Designing a minibinder for a cytochrome P460 domain

An aspartate sits in oily company on this target, on a strand among phenylalanine, tyrosine and methionine side chains. The target is a cytochrome P460 domain-containing protein from an unclassified Phenylobacterium, and the binder is a 65-residue miniprotein. Every structure and effect on binding described here comes from computation rather than experiment.

Target sequence: MRRLFVATCAIGLAAAGEAPIAYPEDFRAWTHVTSGTFGPGHPAAPKYEGLHAIYANPAAVEGYRTGKWPDGAVIVFDQWTAAKAGPHAEGPGERKFIDVMVRDSRRYAATGGWGYTEFVWPNRDRAVEIERNMAKACGACHAKSAPGGDHVFSTLKD

Starting binder: MKIRPVPIKAKSPEEKYEIMREMMEEAKKKFPDENELDAYIKIFMQLQAVDGNADIFVYPEPDDD

The binder lays its second helix across the site, flanked by its first helix, first strand and a loop. Each mutant is compared with the parent sequence, the best design so far. Changes are always in the binder, and three-letter names refer to the target unless marked otherwise.

Problem: What comes of changing isoleucine 3 to serine in the first strand and valine 50 to histidine in the second helix?

Solution: This mutant is expected to be a weaker binder, and it has no reliable pose. Isoleucine rests on Ala137 in the parent, while valine makes a backbone hydrogen bond to Ser154. Either more polar replacement could be responsible.

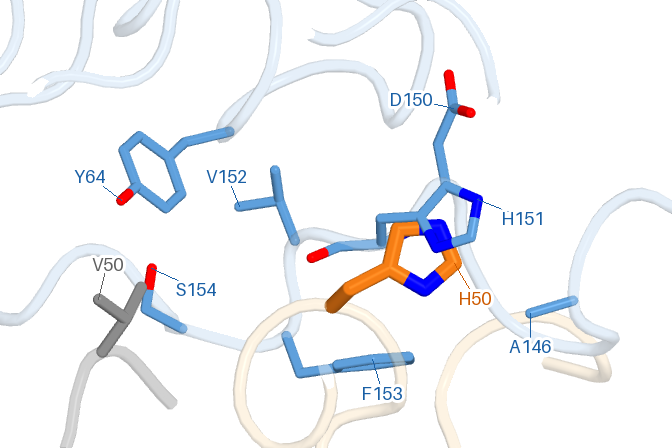
Valine 50 to histidine, overlaid on the parent's pose near Tyr64, Phe153 and Ser154, with the old side chain gray, the new one orange and target residues blue. Dashes in these pictures mark polar contacts in a single prediction; the text goes by what most predictions agree on, which may be fewer bonds.

Problem: How about asparagine 35 to tyrosine and lysine 42 to methionine, both in the second helix?

Solution: A stronger binder is expected, and this becomes the parent sequence. Position 35 touches Glu129 either way. Methionine gives up lysine's salt bridge to Glu118 but keeps Ile130 and reaches Asp99, Tyr116 and Thr117. An uncharged chain may suit this partly greasy pocket, though the tyrosine could also contribute.

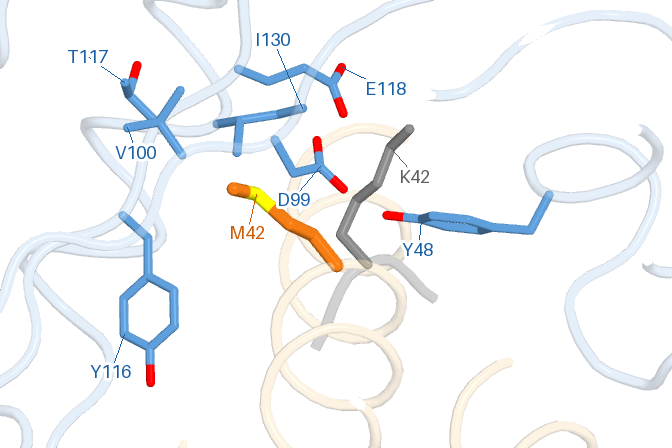
Lysine 42 to methionine, with Asp99, Tyr116, Glu118 and Ile130.

Problem: What if we change tyrosine 17 to leucine and arginine 21 to tryptophan in the first helix, alanine 49 to valine in the second, and isoleucine 56 to serine in the second strand?

Solution: We should expect a weaker binder. Positions 17 and 21 still meet Pro43, and 49 still meets Phe77, but leucine drops tyrosine's hydrogen bond to the Gly41 backbone. Position 56 stays uninvolved. The pose shifts, gaining a salt bridge to Lys136 while losing packing on Ile130, Met134 and Ala137.

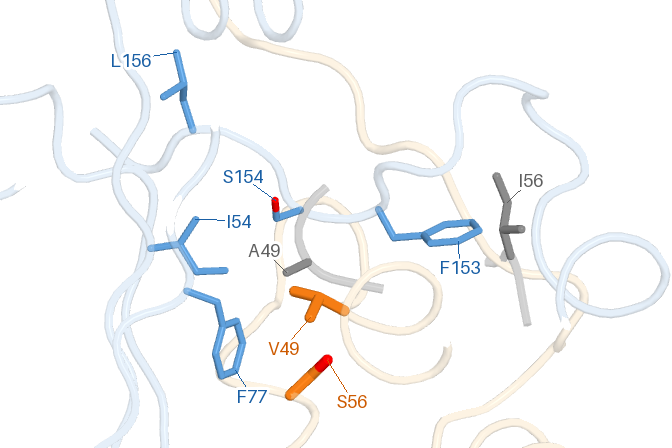
Alanine 49 to valine and isoleucine 56 to serine, with Ile54, Phe77 and Phe153.

Problem: How does the second helix take glutamate 36 to aspartate and glutamine 46 to phenylalanine?

Solution: The mutant is expected to be a weaker binder. Aspartate turns a glancing contact with Asn133 into a hydrogen bond. Phenylalanine adds Ile75 and Tyr116 to glutamine's packing partners but forfeits its hydrogen bond to Asp99. A rigid ring may fit poorly beside that charge.

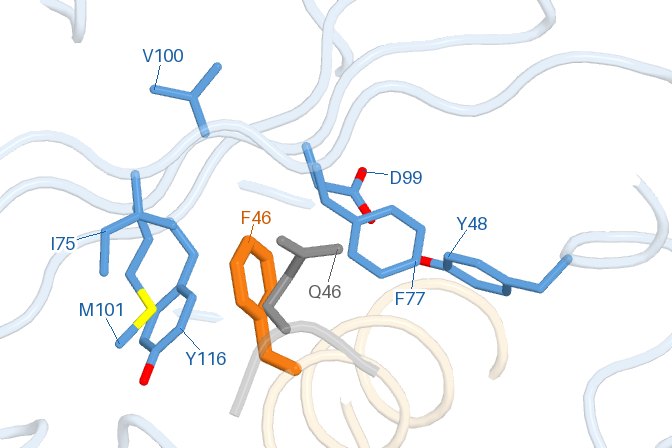
Glutamine 46 to phenylalanine, with Ile75, Phe77, Asp99 and Tyr116.

Problem: What follows from isoleucine 3 to phenylalanine and proline 5 to valine in the first strand, glutamine 46 to methionine, and aspartate 51 to phenylalanine in the loop after the second helix?

Solution: This one is expected to be a stronger binder, so all four changes carry forward. Binder Phe3 settles on Thr111, Cys138 and Gly139, which isoleucine at most grazed, and forms backbone hydrogen bonds with Cys138 and Ala140. Valine loses proline's faint touch on Cys141. Methionine reaches the same residues as phenylalanine did at 46, perhaps with a more accommodating shape. Binder Phe51 finds Trp69 and Phe153, where aspartate had no lasting partner. The credit cannot be divided.

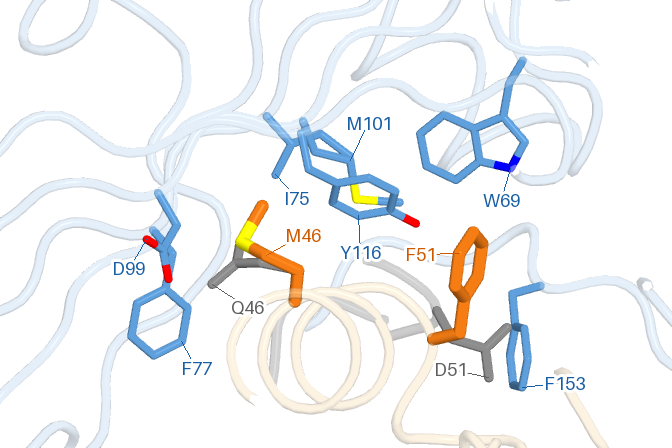
Glutamine 46 to methionine and aspartate 51 to phenylalanine, with Trp69, Phe77, Met101 and Phe153.

Problem: Next, what about isoleucine 41 to leucine, methionine 42 to tyrosine and methionine 46 to isoleucine in the second helix, plus phenylalanine 51 to tyrosine?

Solution: A far weaker binder is expected, with no dependable pose. The parent uses 41 against Tyr48, both methionines against Asp99 and Tyr116, and 51 against Trp69. A bulky ring and a branched chain may not fit where flexible methionines do.

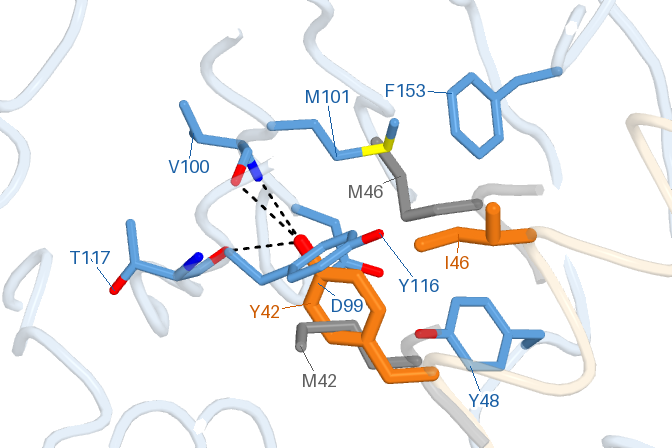
Methionine 42 to tyrosine and methionine 46 to isoleucine, with Asp99, Met101 and Tyr116.

Problem: What happens with arginine 4 to tyrosine in the first strand and methionine 42 to proline?

Solution: This mutant is expected to be a much weaker binder, and its placement is uncertain. Arginine lies against His142 in the parent. Proline is the likelier culprit, since it cannot match methionine's reach toward Tyr116 and Met134 and tends to break helices.

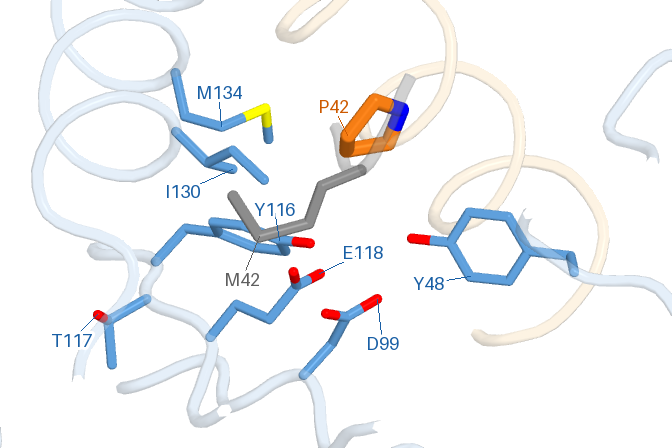
Methionine 42 to proline, with Tyr116, Ile130 and Met134.

Problem: How does the first strand respond to valine 5 to leucine and proline 7 to glutamate?

Solution: The result is expected to be a stronger binder and becomes the parent sequence. The longer leucine reaches Pro147 and Phe153, where valine had no regular contact. Glutamate gives up proline's light touch on Ala146, and binder Ile56 now meets Val152. The added nonpolar packing may help.

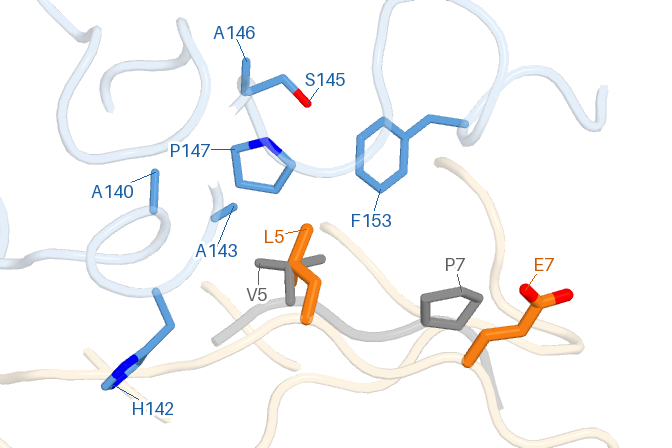
Valine 5 to leucine and proline 7 to glutamate, with Ala146, Pro147 and Phe153.

Problem: What about methionine 24 to serine in the first helix, with phenylalanine 51 to threonine?

Solution: Expect a weaker binder. Serine trades packing on Pro43 for a hydrogen bond to its backbone. Threonine loses the whole hydrophobic cluster around phenylalanine, namely Trp69, Ile75, Met101, Trp114 and Phe153, probably because it is too short and polar.

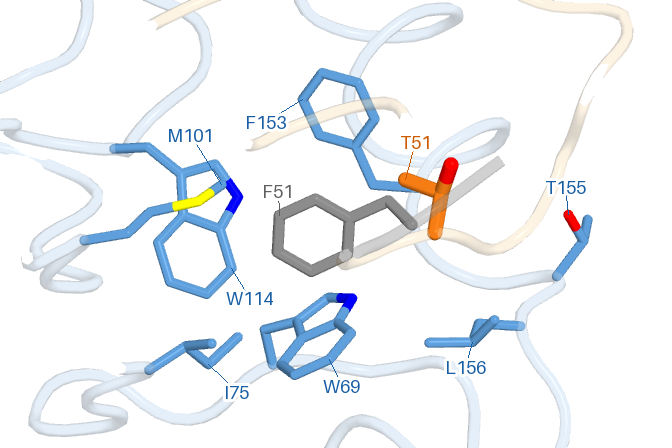
Phenylalanine 51 to threonine, with Trp69, Met101, Trp114 and Phe153.

Problem: What do isoleucine 41 to phenylalanine and phenylalanine 51 to tryptophan do?

Solution: They give what is expected to be a weaker binder. The ring at 41 only brushes Tyr48, where isoleucine packed against it. Tryptophan keeps just Phe153 from the cluster, which suggests it is too large to enter.

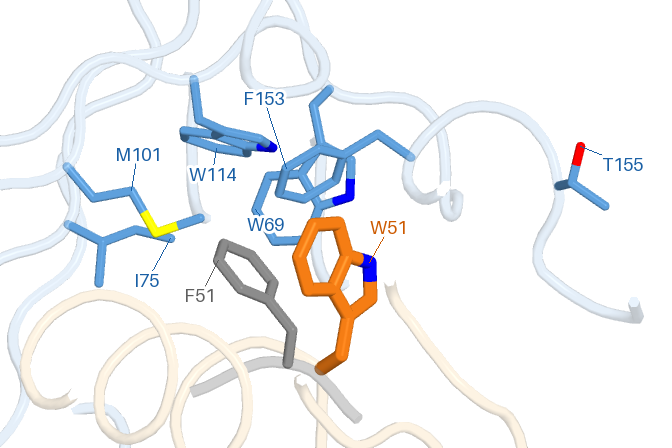
Phenylalanine 51 to tryptophan, with Trp69, Trp114 and Phe153.

Problem: Suppose we change leucine 5 to valine and alanine 49 to asparagine?

Solution: The mutant is expected to be a stronger binder, and both changes stay. Valine lets go of Pro147 and Phe153 and merely grazes Ala140. Position 49 moves from Phe77 to Phe38, while binder Tyr17 loses its hydrogen bond to Gly41. These contacts do not explain the gain, but they suggest leucine's packing is dispensable.

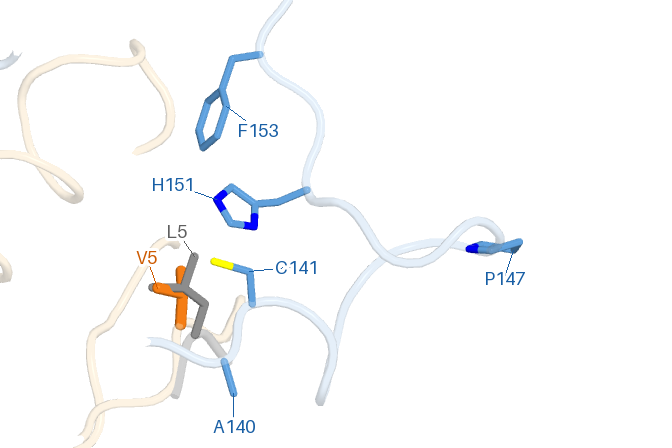
Leucine 5 to valine, with Ala140, Pro147 and Phe153.

Problem: What is the effect of lysine 16 to arginine in the first helix and isoleucine 43 to threonine in the second?

Solution: A much weaker binder is expected, in a different pose. Isoleucine sits against Tyr116 and Met134, whereas threonine ends up skimming Pro92. Position 16 goes from no steady contact to brushing Thr31. A polar group at 43 may be unable to hold the helix on its hydrophobic patch.

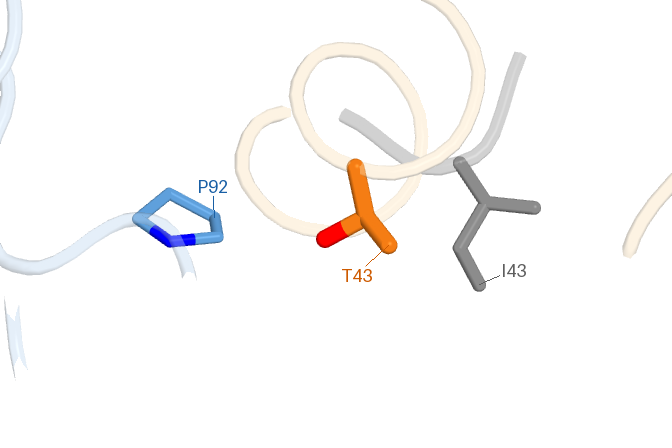
Isoleucine 43 to threonine near Pro92, with the old binder overlaid on the new pose.

Problem: And tyrosine 35 to methionine with isoleucine 43 to phenylalanine?

Solution: This is expected to be about as strong a binder as the parent sequence, which is retained. Position 35 keeps Glu129, and 43 keeps Tyr116 and Met134, while packing elsewhere rearranges. The patch seems to accept either hydrophobic shape.

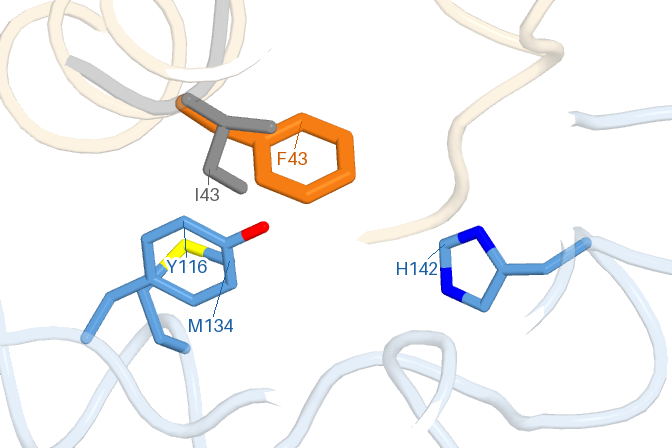
Isoleucine 43 to phenylalanine, with Tyr116 and Met134.

Problem: How do glutamate 36 to valine and leucine 47 to phenylalanine fare in the second helix?

Solution: The pair is expected to make a far weaker binder. Valine adds Lys136 and Ala137 to glutamate's contact with Asn133, and position 47 stays marginal, near Tyr116. Binder Met1 and Phe3, however, lose their backbone hydrogen bonds to Cys138, suggesting that the strand is dislodged.

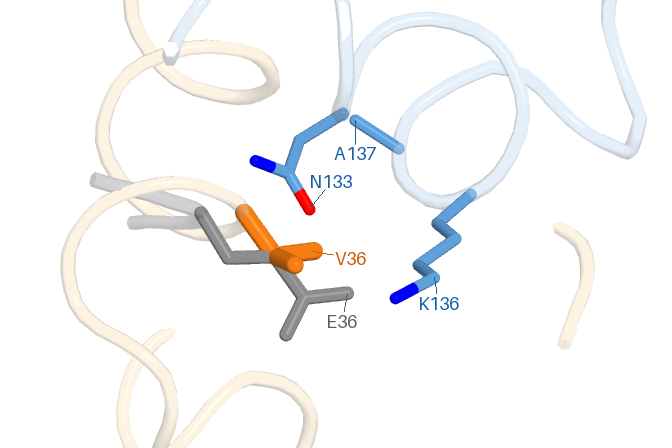
Glutamate 36 to valine, with Asn133, Lys136 and Ala137.

Problem: What of tyrosine 17 to phenylalanine, aspartate 33 to alanine in the loop between the helices, isoleucine 41 to glutamate and valine 50 to isoleucine?

Solution: This is expected to be a far weaker binder, without a trustworthy pose. In the parent, 17 touches Pro43, 33 skims Asn133, 41 leans on Tyr48, and 50 nestles among Ile54, Ile75 and Met101. Added charge at 41 or crowding at 50 could be the cause.

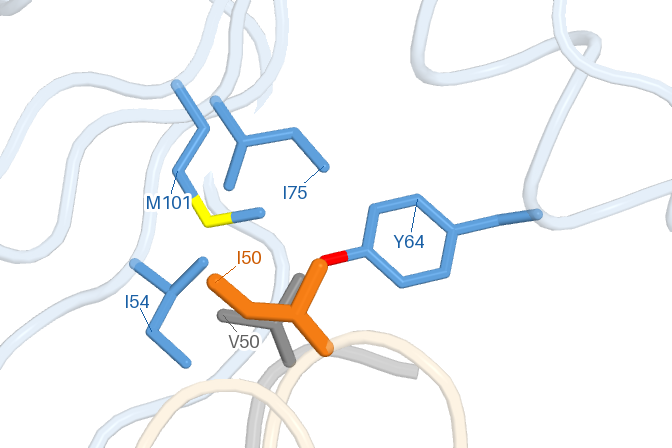
Valine 50 to isoleucine, with Ile54, Tyr64, Ile75 and Met101.

Problem: What if we combine aspartate 33 to leucine, methionine 45 to histidine and leucine 47 to glutamate in the second helix, and phenylalanine 51 to valine?

Solution: We should expect a much weaker binder, and no clear pose emerges. Positions 33 and 47 have only light contacts to lose. Methionine 45, though, lies among Phe38, His42, Ala44 and Tyr48, and phenylalanine 51 fills the Trp69 cluster. Polar histidine and small valine probably replace them poorly.

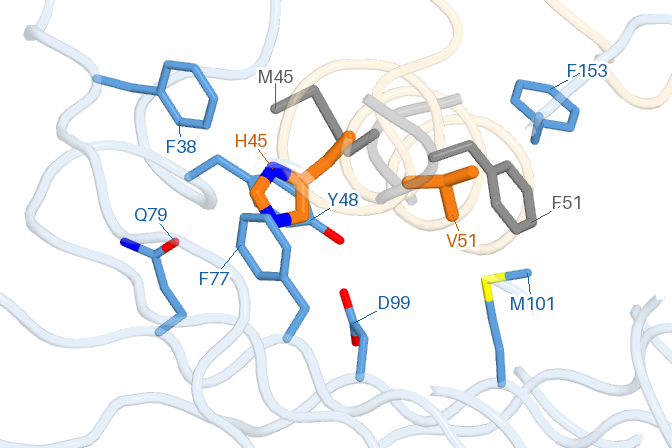
Phenylalanine 51 to valine and methionine 45 to histidine, overlaid on the parent's pose with Phe38, Tyr48, Met101 and Phe153.

Problem: What happens with methionine 1 to glutamate in the first strand and glutamate 36 to tyrosine?

Solution: A far weaker binder is expected. Tyrosine extends beyond Asn133 to Lys136 and Ala137, hydrogen bonding to the Lys136 backbone. But the pose shifts, position 1 leaves Ala137, and both it and binder Phe3 lose their backbone bonds to Cys138. As with valine at 36, new contacts there coincide with a loosened strand.

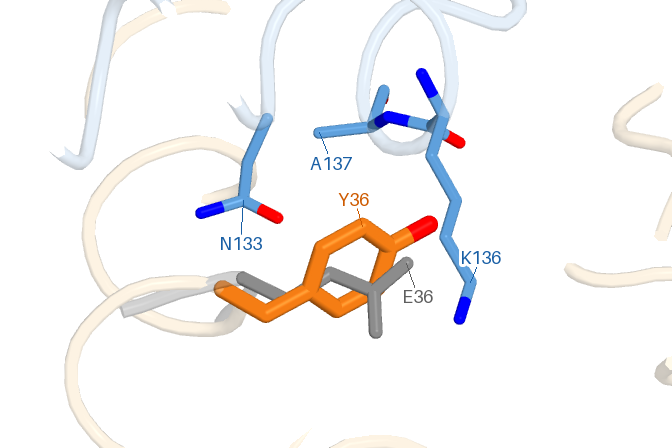
Glutamate 36 to tyrosine, with Asn133, Lys136 and Ala137.

Problem: How about glutamate 7 to arginine, aspartate 33 to leucine, glutamate 36 to arginine and, in the loop before the second strand, asparagine 53 to tyrosine?

Solution: The mutant is expected to be a much weaker binder, with no credible pose. The original residues contribute little beyond touching Asn133 and grazing Val152, so contacts offer no clear explanation. Added positive charge near Lys136 and Lys144 is one possibility.

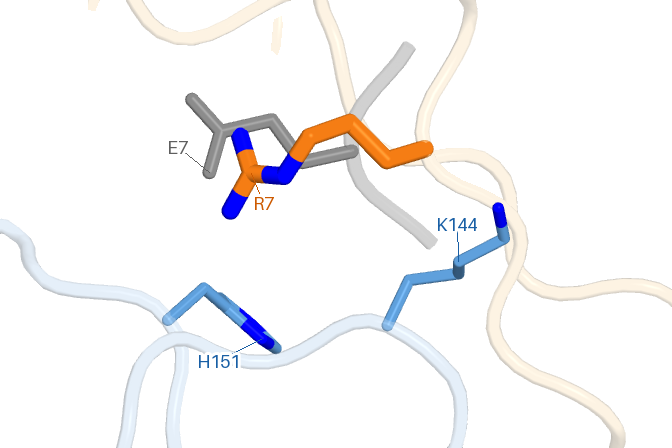
Glutamate 7 to arginine, overlaid on the parent's pose with Lys144 and His151.

The best design overall is the mutant that brought in leucine 5 to valine and alanine 49 to asparagine. It is expected to be a far stronger binder than the starting design, and its modelled interface is confident.

Final binder: MKFRVVEIKAKSPEEKYEIMREMMEEAKKKFPDEYELDAYIMIFMMLQNVFGNADIFVYPEPDDD

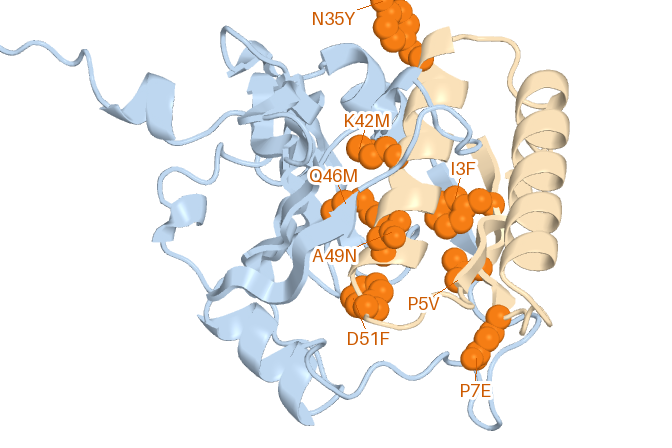
The final complex, with the target pale blue, the binder pale orange and side chains that differ from the start as orange spheres.

For this target, the predictions favor a mostly hydrophobic second helix. Flexible methionines suit binder positions 42 and 46 around Asp99 and Tyr116, and 45 beside Phe38 and Tyr48. Isoleucine at 41, isoleucine or phenylalanine at 43 and valine at 50 complete that face. Phenylalanine at 51 fits the cluster around Trp69 and Phe153. At the edges, binder Met1 and Phe3 hold the first strand against Cys138 through backbone hydrogen bonds, the first helix covers Pro43, and binder Asp38 pairs with Lys47.

The predictions disfavor proline in the second helix, polar residues at 41, 43 or 45, anything much smaller or larger than phenylalanine at 51, and replacing glutamate 36. Because every mutant combines changes, these preferences are inferences. Extra contacts at one position seem to count for little when the first strand loses its hold.